The target is a DUF4232 domain-containing protein from Streptomycetaceae.

Target sequence: MKASETSGTTGGNSGTSDSNTNNTGAKTAIAGCAEDALAVSATKEPPDSKEARHLLITVQNVGNVKCNLYRYPHIRLGADAQTTVPVIEDSDPDPGKPVTIAPGEEAYAALLVSGGARDEYEAKSITLRLQGPKVGSDDSGPIDVTMPVKTLYADDGQLVTYWTTASGFALDFIMSK

Starting binder: MNLSKKDDLELDYMFTLRSESLRDLAEKIKAILENGADSPAARARLEYLLKVFREFMKEFREIKKERKKRKKAA

Predicted structure:
Amino acid sequence: MKASETSGTTGGNSGTSDSNTNNTGAKTAIAGCAEDALAVSATKEPPDSKEARHLLITVQNVGNVKCNLYRYPHIRLGADAQTTVPVIEDSDPDPGKPVTIAPGEEAYAALLVSGGARDEYEAKSITLRLQGPKVGSDDSGPIDVTMPVKTLYADDGQLVTYWTTASGFALDFIMSK
Amino acid sequence: MNLSKKDDLELDYMFTLRSESLRDLAEKIKAILENGADSPAARARLEYLLKVFREFMKEFREIKKERKKRKKAA
Repeated sequence: MKASETSGTTGGNSGTSDSNTNNTGAKTAIAGCAEDALAVSATKEPPDSKEARHLLITVQNVGNVKCNLYRYPHIRLGADAQTTVPVIEDSDPDPGKPVTIAPGEEAYAALLVSGGARDEYEAKSITLRLQGPKVGSDDSGPIDVTMPVKTLYADDGQLVTYWTTASGFALDFIMSK
Repeated sequence: MNLSKKDDLELDYMFTLRSESLRDLAEKIKAILENGADSPAARARLEYLLKVFREFMKEFREIKKERKKRKKAA
């Protein structure tokens, strides 16, 4: 046992960095959700639907601190997708504010896979990236979302909603399409 | 809005979702009006919510009409 254990521990123990904000201060910044702190799923909507055209993306905070989700997920349908799925601009339930989820809480985005055009392509993956706090900041690393079916039939009419805690509100924007 | 491509399961789902969304939107609009829409940001948010509410209400009437039509045809 070197004093270094205690001095290294002292350096690490003065690592009050994990408690530097202990949540008593209302002014502490809430970090964006890390990809490894989320459990992410995609489900068909309605659940018994024949087609996987309307999907609900669910994220659950499986970490131990609350965290922010910004704007909307950057989604790519298929490994060869050239662009992210465009957002429905009117789907932001609280413009300018992130969605904050505490441990165990969920948030949602609704995903329209196709607008019904005849130029569909096969998509065998859903890749999700989280946006950073400022517009134009770097996205997270990729999250591979478990496919609800083997193949999605996507087209240029694909759309995604902003993050929300109200799944029905998000779904409302795509179920009419 | 073209409801002819929606099966009965989807149409009933849409009805339920829209009812809940309209209630939620109305509560948000009421809250802004009670606090006074005094800032440009608050006014912009109010205008946005009213736009969505009006569009959702119009579509809700169409969903109700189509459900009634299918019930009559059954």

None of these binders has been made or assayed, so all structures and binding outcomes are predictions.

The first design carries L25V, Y48E and K51E, and its predicted binding is weaker than the starting binder's. Originally, L25 rests on target F169, Y48 hydrogen-bonds to the backbone of target D90 and D92, and K51 forms a salt bridge with that same D90. None of the replacements keeps a steady contact. The target's aspartates probably repel the new glutamates.

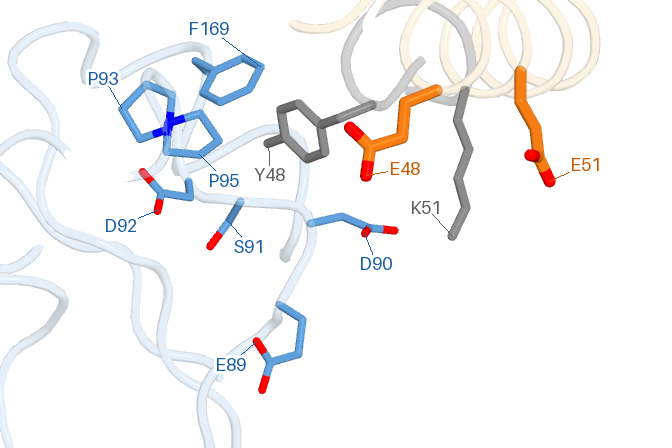
Y48E and K51E near target D90 and D92, with old side chains gray, new ones orange and target residues blue. These views use one predicted model apiece and draw its polar contacts as dashes; only those that persist from model to model count as bonds in the text.

L17V, V52A and E55N, also made on the starting binder, are predicted to weaken binding greatly. L17 lies against target G168, L171, D172 and M175, whereas valine reaches only G168 and L171. A52 loses the contact with target F173. The lost packing seems to outweigh any relief from removing E55's negative charge near target D90.

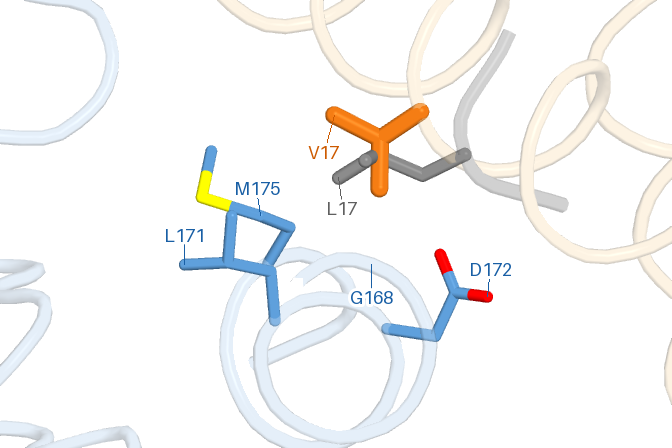
L17V beside target G168, L171, D172 and M175.

With A41Q and Y48Q, the design scores above the starting binder. Position 41 has no steady contact before or after, and Q48 only grazes the target loop around D90 and D92, to which tyrosine hydrogen-bonds. Binder S21 and V52 gain packing, but L9 loses its contacts and R45 its salt bridge, so the contacts do not clearly explain the gain. Both edits are carried forward.

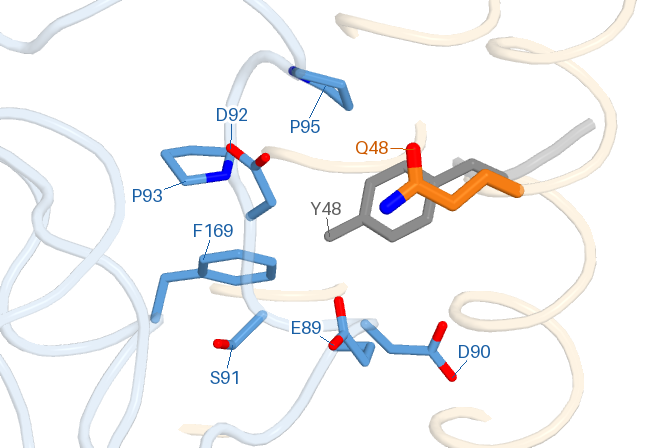
Y48Q beside target E89, D90, D92 and P95.

Adding F15Y and V52I is predicted to be tolerated, leaving the design about level with the best design so far. Neither residue at position 15 engages the target steadily. Isoleucine retains V52's packing against target D90, though not against F173, which suggests some latitude for a similar hydrophobic side chain. Neither edit is kept.

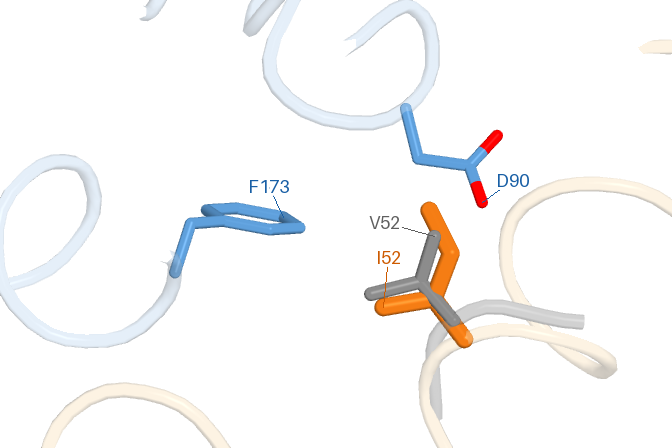
V52I with target D90 and F173.

The combination of L25M, K51Y and V52P is predicted to destabilize the complex severely. The binder cannot be placed reliably, so its new contacts are unknown. Tyrosine lacks the charge that pairs K51 with target D90, and proline probably distorts the binder's second helix where it meets target D90 and F173.

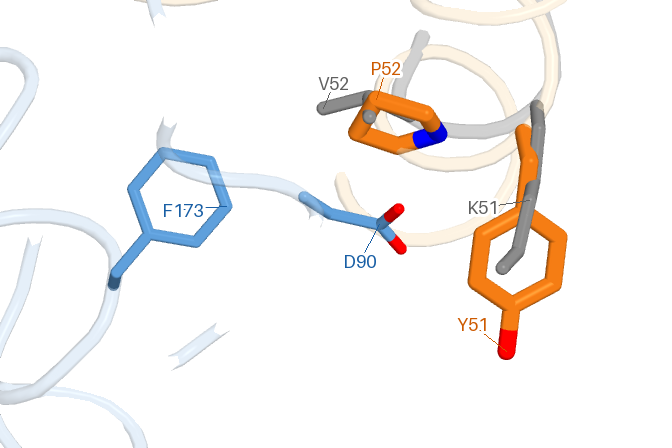
V52P and K51Y near target D90 and F173, with the variant overlaid on the earlier pose.

Predicted binding is much weaker with L17V and F56Y. Valine again covers less of the target helix, this time missing L171 and M175. Y56 only brushes target D172 and F173, where phenylalanine packs, perhaps because the added hydroxyl fits poorly. Either edit could account for the drop.

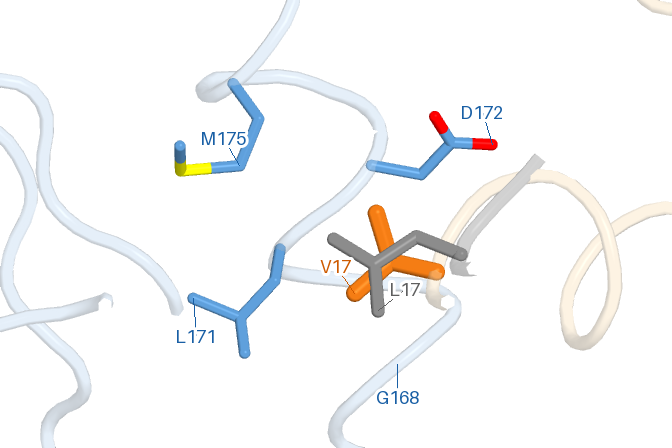
L17V against target G168, L171, D172 and M175.

A design with Y13L and R18P scores far below the best design so far. It has no dependable modelled pose. Leucine cannot supply Y13's hydrogen bond to target E45, and proline cannot replace R18's salt bridge with target D172. Proline also lacks a backbone NH and may disrupt the binder's first helix.

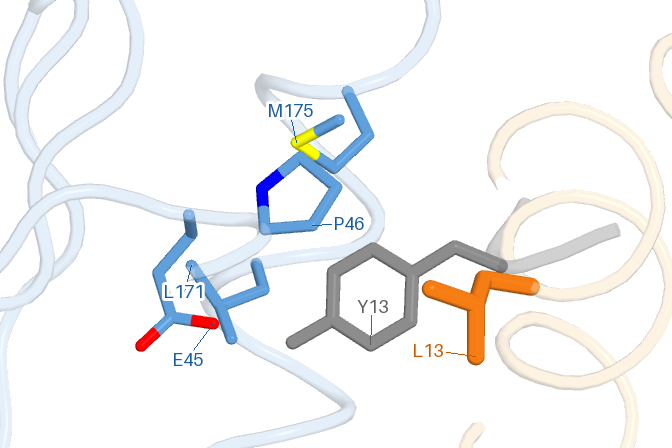
Y13L near target E45, P46, L171 and M175, with the variant overlaid on the earlier pose.

Together, Y13H and L17M are predicted to be very damaging. Histidine preserves the hydrogen bond to target E45 but gives up tyrosine's packing against target E45, P46 and M175. Methionine holds on to target L171 and M175 while losing G168 and D172. The hydrogen bond alone appears insufficient when both side chains fit less closely.

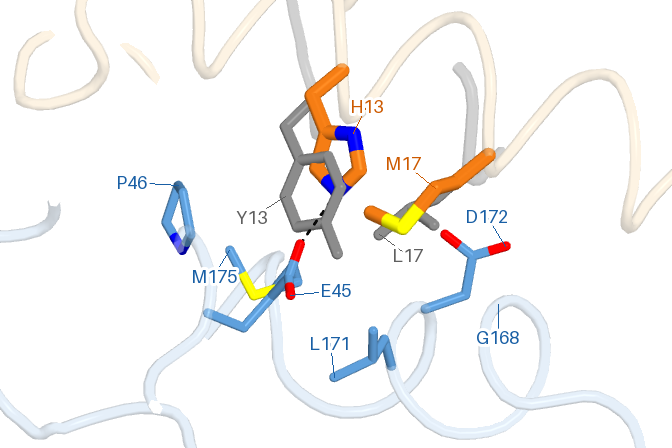
L17M and Y13H with target E45, P46, G168, L171, D172 and M175.

R45K and V52E are predicted to weaken binding sharply. Lysine keeps arginine's hydrogen bond to the backbone of target P93, but not its contact with P95. Position 52 shifts from target D90 and F173 to F169, and binder L17 and S21 stop packing against target D172. A carboxylate is plausibly a poor match for a site between an aspartate and an aromatic ring.

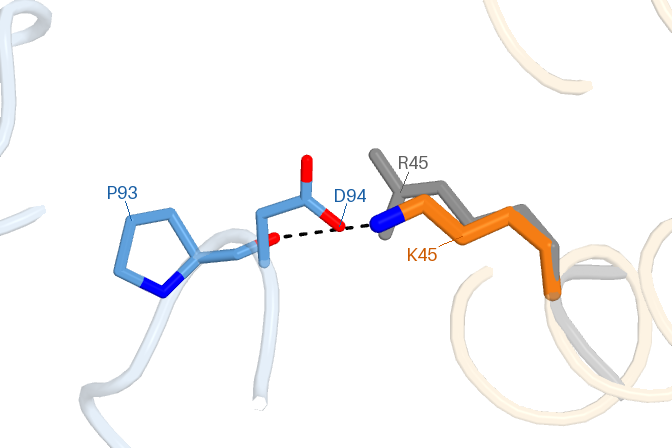
R45K near target P93 and D94, with the old binder overlaid on the new pose.

With R18K and F56V, predicted binding is far weaker. Lysine maintains both the salt bridge and the packing with target D172. Valine, much smaller than phenylalanine, loses target F173 and scarcely reaches D172, while binder L17 also loses some packing. The contacts point toward F56V, although its effect is not isolated.

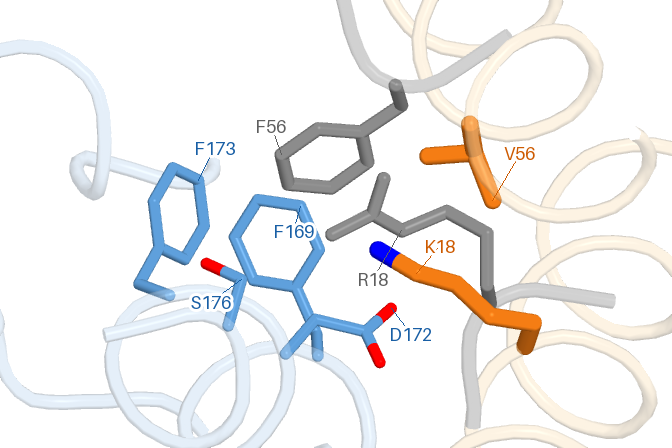
R18K and F56V beside target F169, D172, F173 and S176.

The edits S21N, R45T and L49K are predicted to strengthen binding. Asparagine retains serine's contacts with target D172 and adds a hydrogen bond to the backbone of target G168. T45 gives up the hydrogen bond to the backbone of target P93, but K49 supplies one from a position that previously had no steady contact. Binder Q41 now bonds to the target backbone at P95, and Q48 at D90 and D92. This wider polar network may explain the gain, despite L25 leaving target F169. All three edits join the best design so far.

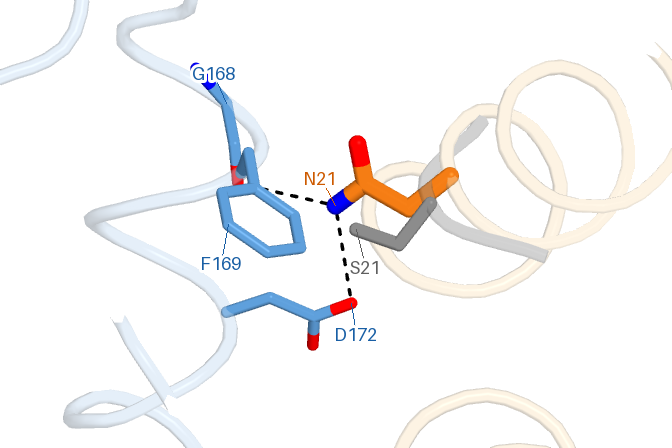
S21N beside target G168, F169 and D172.

On this new background, E10D, L17E and K51R are predicted to destabilize the complex greatly. No reliable pose emerges. E10D, beside target P46, and K51R, beside target D90, both conserve charge. L17E is the likeliest cause, since it would put an acid against target L171 and M175 and next to the acidic D172.

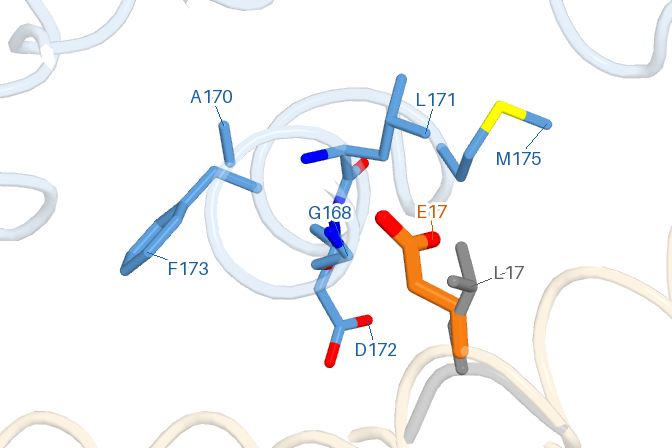
L17E near target G168, L171, D172 and M175, with the variant overlaid on the earlier pose.

The design combining L9I, Y13W and E59L scores far below the best design so far. Isoleucine loses L9's contact with target D48. Tryptophan lies against target L171 and M175 but abandons E45 and P46, suggesting that it cannot span the target's loop and helix as tyrosine does. Position 59 only skims target S176 in either form.

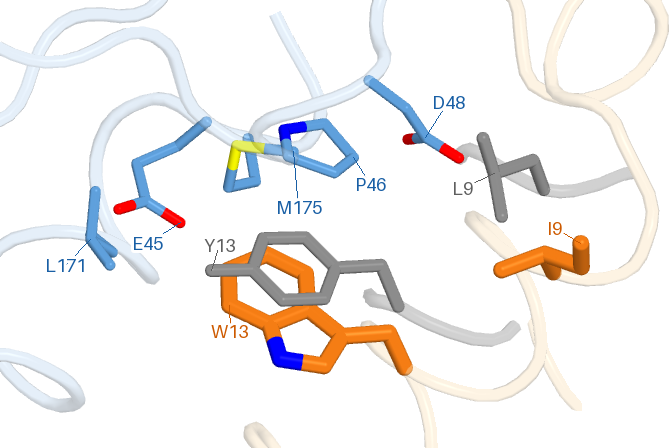
Y13W and L9I with target E45, P46, D48, L171 and M175.

Pairing Q48S with E59L is predicted to be highly damaging. Serine touches target P95 but seems too short to make glutamine's hydrogen bonds to the backbone of target D90 and D92. L59 again hardly meets target S176, yet it appears in both this design and the previous one and may share the blame.

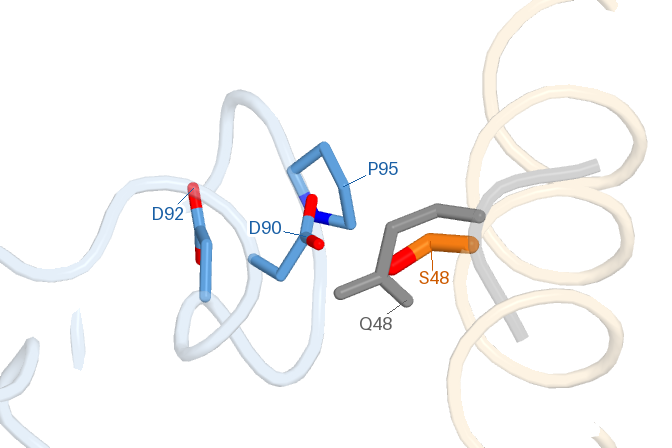
Q48S beside target D90, D92 and P95.

L17F with F56V makes predicted binding much weaker. The binder's placement is uncertain, so the explanation rests on the old contacts. A rigid ring may crowd leucine's site against target G168 and L171, while valine probably leaves a gap beside target F173.

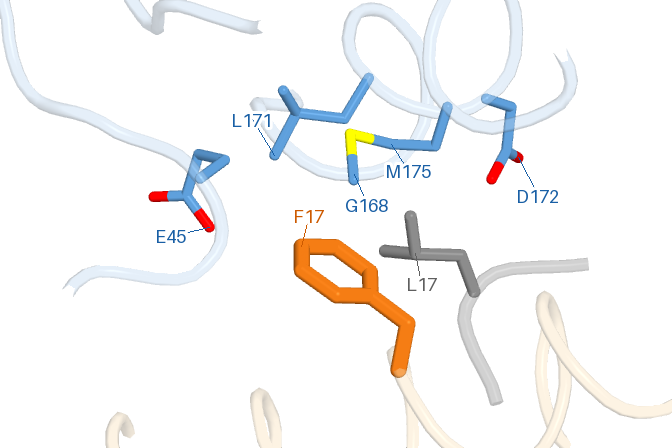
L17F near target G168, L171, D172 and M175, with the variant overlaid on the earlier pose.

L17E and Q41E are predicted to weaken binding. The binder adopts a different pose, in which E17 hydrogen-bonds to target Y72 and position 41 trades target P95 and K97 for R118. The shift is consistent with glutamate being unsuited to leucine's largely nonpolar site, and the new contacts apparently do not compensate.

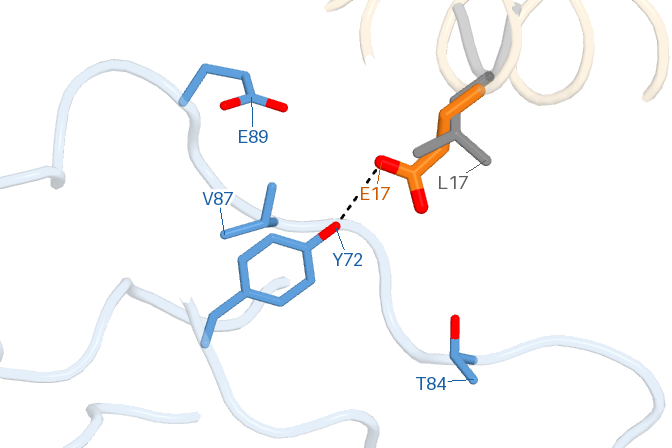
L17E near target Y72, T84, V87 and E89, with the old binder overlaid on the new pose.

M14Y and Q48K leave predicted binding essentially unchanged. Tyrosine rests on target M175 and S176 just as methionine does. Lysine exchanges glutamine's hydrogen bonds for one to the backbone of target E89 and packs against target D90 and P95, so another long hydrogen-bond donor seems able to serve here. These edits are not carried forward.

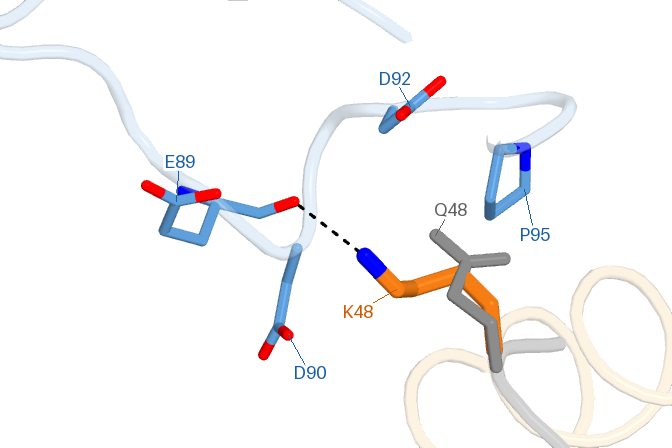
Q48K beside target E89, D90, D92 and P95.

The best design overall carries S21N, A41Q, R45T, Y48Q and L49K. Its predicted binding is much stronger than the starting binder's, and its interface is modelled with confidence.

Final binder: MNLSKKDDLELDYMFTLRSENLRDLAEKIKAILENGADSPQARATLEQKLKVFREFMKEFREIKKERKKRKKAA

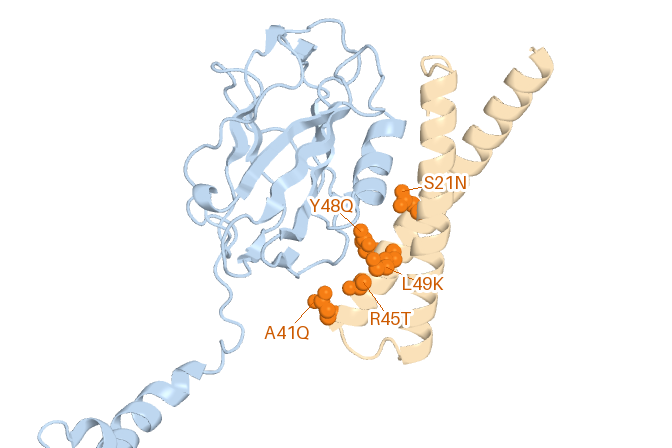
The whole final complex, with the target pale blue, the binder pale orange and the side chains that differ from the start as orange spheres.

Because the edits all come in groups, the preferences at single positions are inferences. The predictions favor closely fitted hydrophobic side chains along the target helix from G168 to S176: leucine at binder position 17, phenylalanine at 56, and tyrosine at 13, which also reaches target E45 and P46. Binder position 52 accepts valine or isoleucine, and 14 accepts methionine or tyrosine.

Around this core, the predictions favor positive charges facing the target's aspartates, with binder R18 at target D172 and binder K51 at target D90. They also favor side chains that hydrogen-bond to the target backbone: asparagine at 21, glutamine at 41, glutamine or lysine at 48, and lysine at 49. They disfavor acids at binder positions 17, 48, 51 and 52, prolines within either helix, very short side chains at 48 or 52, and changes to the size or shape of Y13, L17 and F56.